User: The target is a ParE-like toxin from a type II toxin-antitoxin system of Caenispirillum bisanense. Where does this antibody Fv sit on it?

Target: MTHLVALPRFQKAAKKMRPAEKAALHDAIRAVVADPAVGDMKVGDLAGTRVHKYRYQATQMLLAYSVSDDGGTITLQAIGTHENFYRDLKRD

Starting Fv: VH: EVQLVESGGGLVQPGGSLRLSCAASGFTISSFDMHWVRQAPGKGLEWVSAILGDSGSTYYADSVKGRFTISRDNSKNTLYLQMNSLRAEDTAVYYCAREDRDDDGPYDGTFVWGQGTLVTVSS VL: DIQMTQSPSSLSASVGDRVTITCQASQDIIYALNWYQQKPGKAPKLLIYDADELETGVPSRFSGSGSGTDFTFTISSLQPEDIATYYCQQMLLFPWTFGQGTKVEIK

Backbone model:
């Protein structure tokens, strides 16, 4: 059974979302749980992080997560819509 | 006014079949996620199935997979639950529910329940 | 599946008392938690959604708090009409799961 953990940054971002944004996020999280390899694996400073892209209305959203070596834990790291998402992700 | 009216419940023998209906009024059923939730007599709530408004994707509790089918008829604005191979443990009041995942349009409830229909599976 | 554990299973309190019910998820559900009230013979009624948002038309004596795995539902001043069974429910992952319920009585 896959186990979810959400980092404080992720929880804080999700708390601010409107209902329709949260619904799209829930669908994206369900997709990641169904297939942890769905997100593109990042390299360099972000090695070990996957980013899953999904749509919310006309906006492309980015969901950063990592998968434990045994595949049993998915850590939700960040969500955002722009290039600063990757910079913020690197700072943590 | 948003209303959900379930029908089609009744007494059925184990191994039998039954189709529940949920007539929706005051909203377009295909615009919302729709759910079936059941409650055995004297027991808690158990989620059964969902059909998503935008994708039409369906989901089921493990206890009913392969036996129950959720569907909708948009021309009749009606949600269905086809229940096959019924078992005694399927005895419950079955509620349909509408989930509003959108903050657009007039407010009419974030999660709205029907009044339920009783299914009794007994020999 | 995500297990939802409510505590207590039942309670008895006087009119005007503060009532607190807790709900624990077996894994992180962020804010994806609803609270329902169900009176005997009636359908459940949504009170709180997304852990702490009050549904329209619900009296302000009801509130919710928490995030992650630990959530609290509070009635600030219990009224006679609040006799019911209360359920928490996670809505993050399918299958959706409910707590076992908390029966609230007036003593």

Model: It covers a mostly helical surface, including K15, R18, K22, H26, D27 and R30, and the neighboring strand from H3 to A6. All structures and binding changes here come from calculation, not measurement. Numbering is sequential along each chain; antibody residues are marked heavy or light, and unmarked ones belong to the target.

User: What does heavy L52K/light A32V do? The leucine has no steady contact, and the alanine grazes H26.

Model: Computed binding goes up, making this mutant the running best. The lysine forms a salt bridge with D27, though near the like-charged R30, and the valine packs against H26. Either replacement could be responsible.

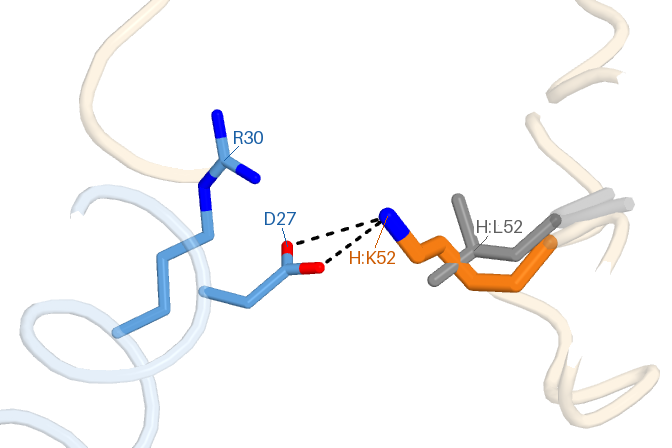
Heavy L52K beside D27 and R30, with the old side chain gray, the new one orange and target residues blue. In every panel, a dashed line is a polar contact in that particular model; some don't hold up in repeat predictions, and the text doesn't count them.

User: And heavy D102W/light E53W? The aspartate brushes A20, while the glutamate pairs with K15.

Model: That is a large predicted loss. Heavy W102 rests on P19 and A20, but light W53 hardly reaches K22. The added packing may not repay the lost salt bridge.

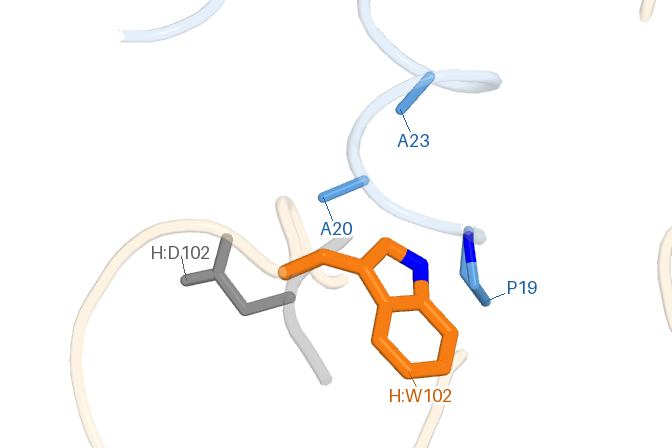
Heavy D102W with P19, A20 and A23.

User: What about light Y31D/D52E/L92S/L93Y? Light Y31 touches A14, K15, K22 and H26, and light D52 pairs with K15. The leucines together cover L4, H26, I29, R30 and V33.

Model: It ranks far worse, and the antibody cannot be placed reliably. Removing aromatic and hydrophobic packing is a plausible cause, though no single replacement can be blamed.

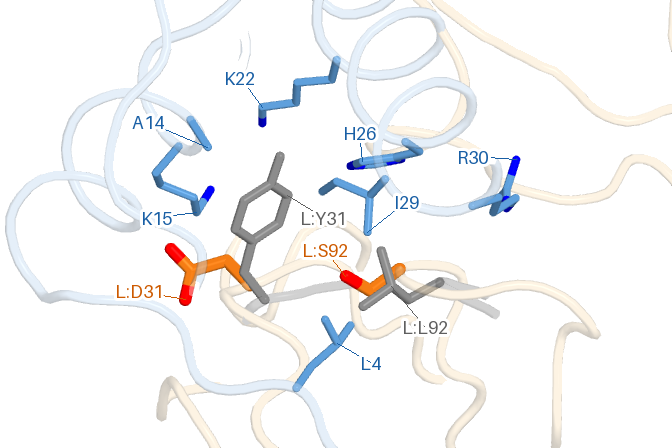
Light Y31D/L92S laid onto the earlier pose, near K15, H26, I29 and R30.

User: How does light D52G/M91W fare? The aspartate pairs with K15, and the methionine's backbone hydrogen-bonds to R30.

Model: Predicted affinity decreases. The tryptophan keeps that backbone bond and leans on H26, but light Y31 loses its hydrogen bond to H26, and glycine cannot pair with K15. Either missing interaction might matter.

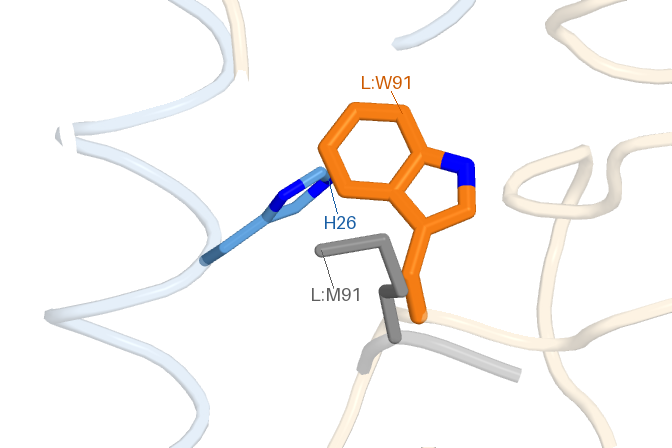
Light M91W next to H26.

User: Take light Q27H/L92W/L93V/W96F. The glutamine contacts H3 and the T2 and L4 backbones, the leucines lie against L4, H26, I29, R30 and V33, and the tryptophan skims R30.

Model: The calculation strongly disfavors it and gives no dependable pose. Tryptophan may crowd light position 92, but the other replacements cloud the picture.

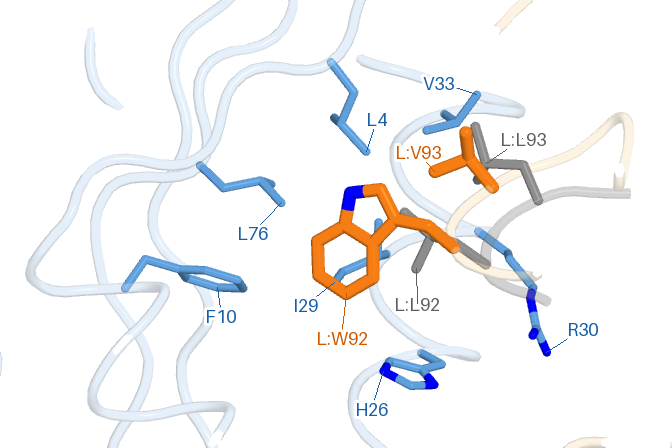
Light L92W/L93V among L4, H26, I29, R30 and V33.

User: What of light D52E/L92M? The aspartate pairs with K15; the leucine touches H26 and I29, its backbone bonded to R30.

Model: This mutant ranks worse. Both new residues keep those contacts, so the cause is unclear. Among shifts elsewhere, light Q27 loses its bond to the L4 backbone and light E53 gains a salt bridge with K22.

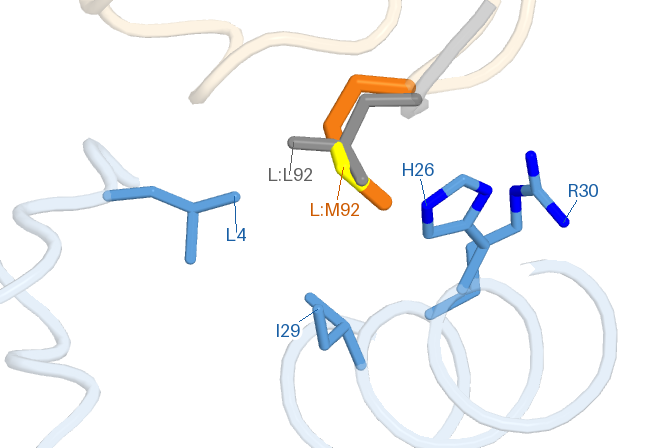
Light L92M with L4, H26, I29 and R30.

User: And light W96Y, where the tryptophan only skims R30?

Model: Predicted affinity increases, and the replacement joins the running best. The tyrosine hydrogen-bonds to R30, and heavy D108 now meets P19. The hydroxyl probably gives arginine an acceptor that tryptophan lacks.

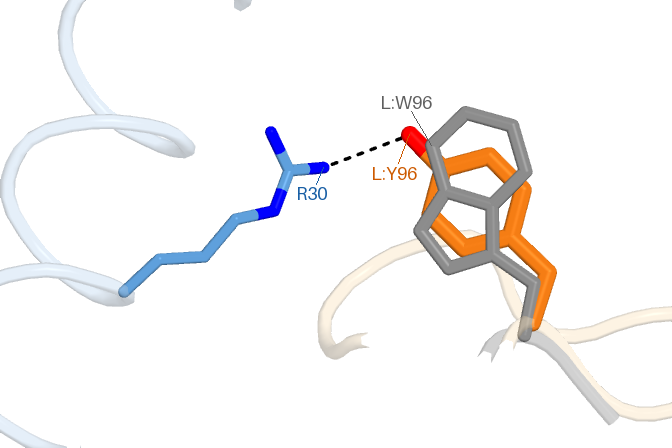
Light W96Y beside R30.

User: What happens with heavy R101Y/light F94Y? The arginine touches A23 and shares a backbone hydrogen bond with A20; the phenylalanine lies against R30.

Model: Computed binding is about unchanged, so the running best stays. Those contacts persist, and heavy Y101 adds packing against A20. The backbone bond and ring contact apparently tolerate these side chains.

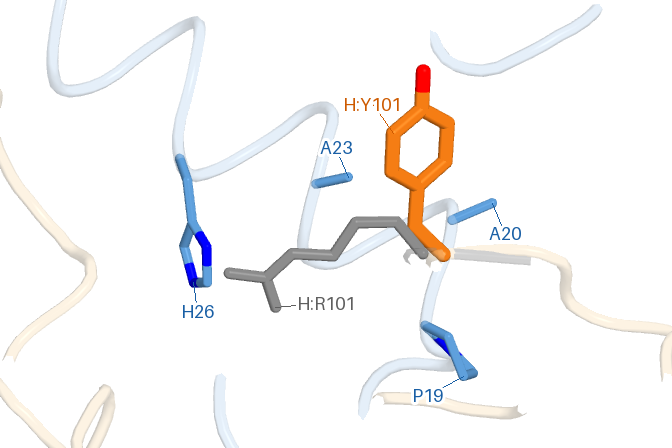
Heavy R101Y with P19, A20, A23 and H26.

User: Suppose the mutant is heavy R101Y/D102N with light D52L/F94Y. Besides the contacts just described, heavy D102 grazes P19 and light D52 pairs with K15.

Model: Computed binding goes down sharply, with no trustworthy pose. Since the tyrosines together are neutral, suspicion falls on the other replacements, perhaps the loss of charge facing K15.

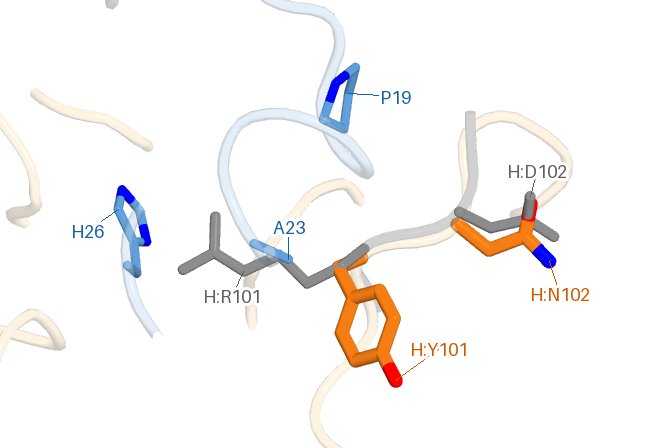
Heavy R101Y/D102N near P19, A23 and H26.

User: What does light M91P do? The methionine bonds to R30 through its backbone.

Model: It brings a predicted loss. The bond survives, but heavy D103 loses its hold on R18 and the A20 backbone. Proline's rigid ring may strain the light-chain loop.

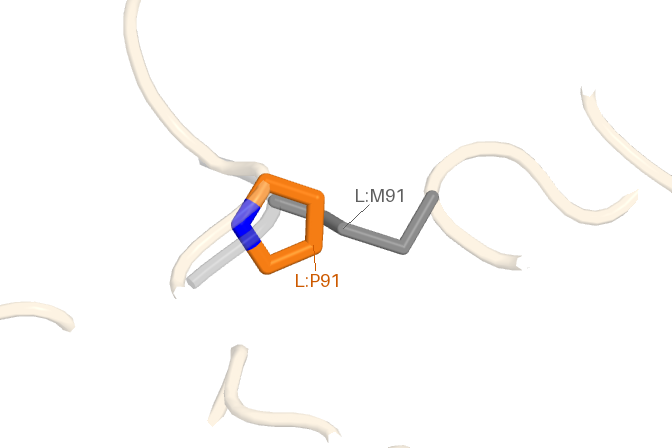
Light M91P, with no target residue close enough to draw.

User: How about light V32A, restoring alanine where valine presses against H26?

Model: It ranks far worse. Alanine scarcely reaches H26, and the hydrogen bonds from light Y31 to H26 and light S67 to Q11 disappear. This isolates the valine's value: it probably fills a gap and steadies its neighbors.

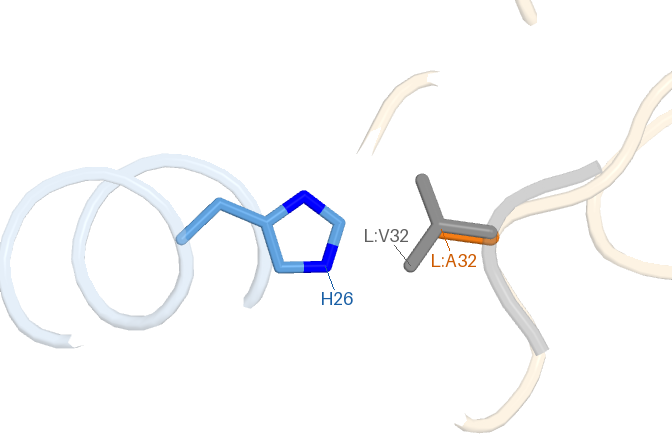
Light V32A beside H26.

User: And light L92V? The leucine contacts H26 and I29, with its backbone bonded to R30.

Model: Predicted affinity decreases steeply, and the pose becomes uncertain. Valine is also hydrophobic, but being shorter and branched nearer the backbone, it may not reach I29.

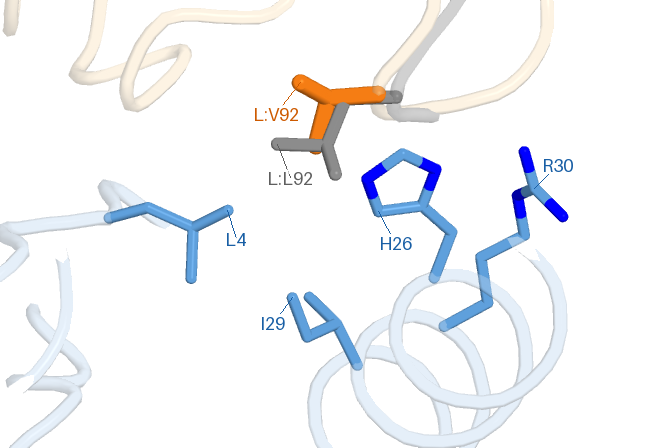
Light L92V with L4, H26, I29 and R30.

User: Consider heavy D103E/D108W. Heavy D103 forms a salt bridge with R18 and hydrogen-bonds to Y56 and the A20 backbone; heavy D108 touches P19.

Model: The predicted loss is large, leaving no reliable contacts to read. Glutamate may overshoot a closely spaced polar network, or tryptophan may be too bulky beside P19.

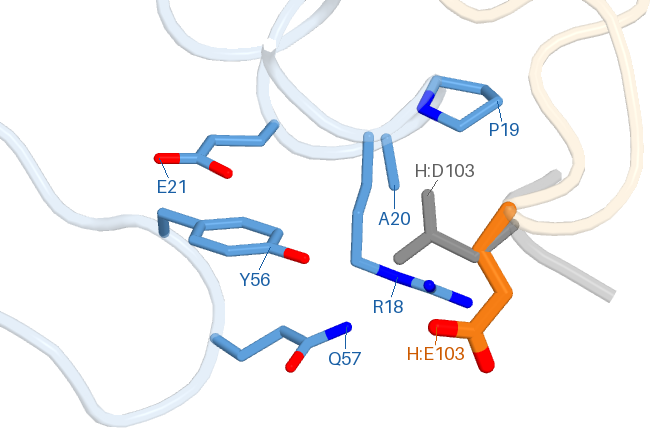
Heavy D103E laid onto the earlier pose, near R18, P19, A20 and Y56.

User: What about heavy R101Y/light M91P? The arginine meets A20 and A23, and the methionine's backbone meets R30.

Model: The calculation disfavors it. Those contacts remain, while light S67 loses its bond to Q11. Proline is the likelier cause, given its result alone, although heavy D103 holds on this time and the contacts offer no shared explanation.

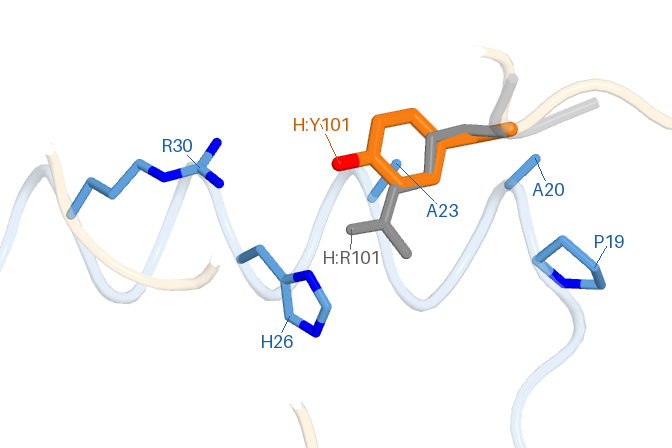
Heavy R101Y among P19, A20, A23, H26 and R30.

User: And heavy R101Y/D102S with light E53D/F94Y? In that order, the old residues meet A20 and A23, graze P19, pair with K15 and lie against R30.

Model: This is a predicted gain and becomes the running best. Heavy Y101 spreads across P19, K22, A23 and H26, keeping its bond to A20. The other replacements preserve their contacts, though heavy D103 leaves Y56 and light L92 leaves H26. Since the tyrosines by themselves are neutral, the serine or the shorter acid may help heavy Y101 settle, but neither is isolated.

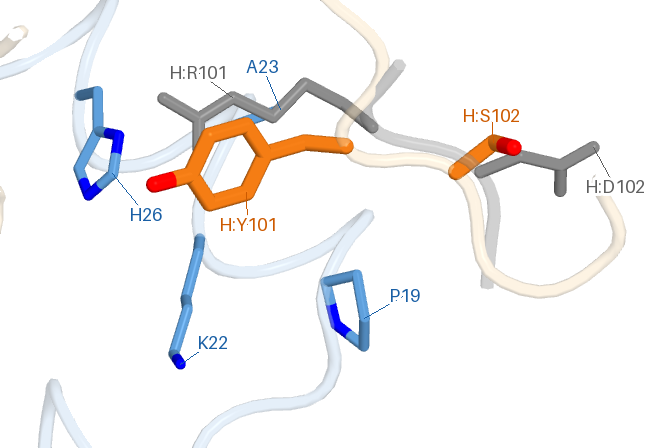
Heavy R101Y/D102S with P19, K22, A23 and H26.

User: What does light L92F do? The leucine now touches I29, its backbone still bonded to R30.

Model: It ranks far worse, without a credible pose. The ring is probably too bulky for a space that suits leucine.

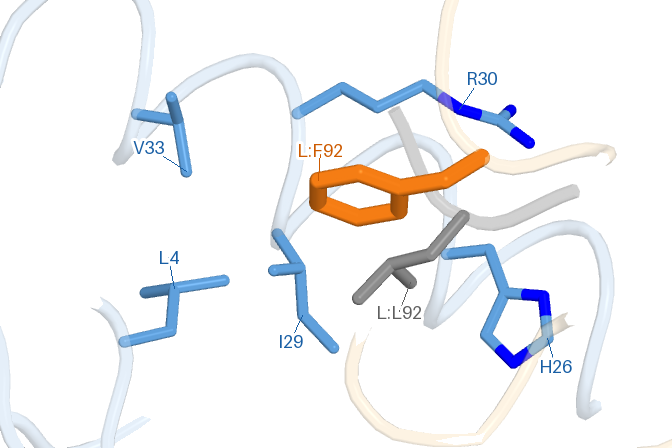
Light L92F among L4, H26, I29, R30 and V33.

User: Which design is best overall, and what does this target want?

Model: The best carries heavy L52K/R101Y/D102S and light A32V/E53D/F94Y/W96Y. It ranks far better than the start, with a confidently predicted interface.

Its sequence: VH: EVQLVESGGGLVQPGGSLRLSCAASGFTISSFDMHWVRQAPGKGLEWVSAIKGDSGSTYYADSVKGRFTISRDNSKNTLYLQMNSLRAEDTAVYYCAREDYSDDGPYDGTFVWGQGTLVTVSS VL: DIQMTQSPSSLSASVGDRVTITCQASQDIIYVLNWYQQKPGKAPKLLIYDADDLETGVPSRFSGSGSGTDFTFTISSLQPEDIATYYCQQMLLYPYTFGQGTKVEIK

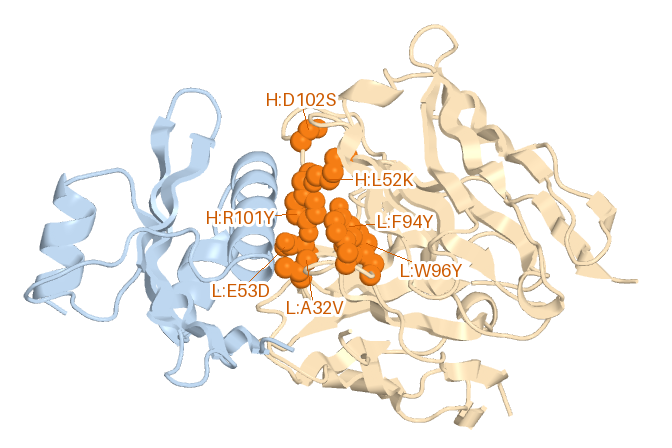
The final complex, target pale blue and binder pale orange, with side chains that differ from the start as orange spheres.

The predictions favor closely fitted packing around H26 and I29: valine at light 32, leucine at light 92, and tyrosines at light 31 and heavy 101. At R30 they favor a hydrogen-bonding tyrosine at light 96, alongside a ring at light 94 and backbone bonds from light 91 and 92. Light Q27 and light D28 hold the target's strand.

Complementary charges surround this core. Acids at light 50, 52 and 53 face K22 and K15, heavy D103 faces R18, and heavy K52 faces D27. Single replacements support the choices at light 32, 91, 92 and 96; the rest depend on modelled contacts and combined mutants.

The calculations argue against shrinking light V32, reshaping light L92 or placing proline at light 91. Less certainly, they also disfavor removing the acids facing K15 or enlarging heavy D103 and heavy D108 together.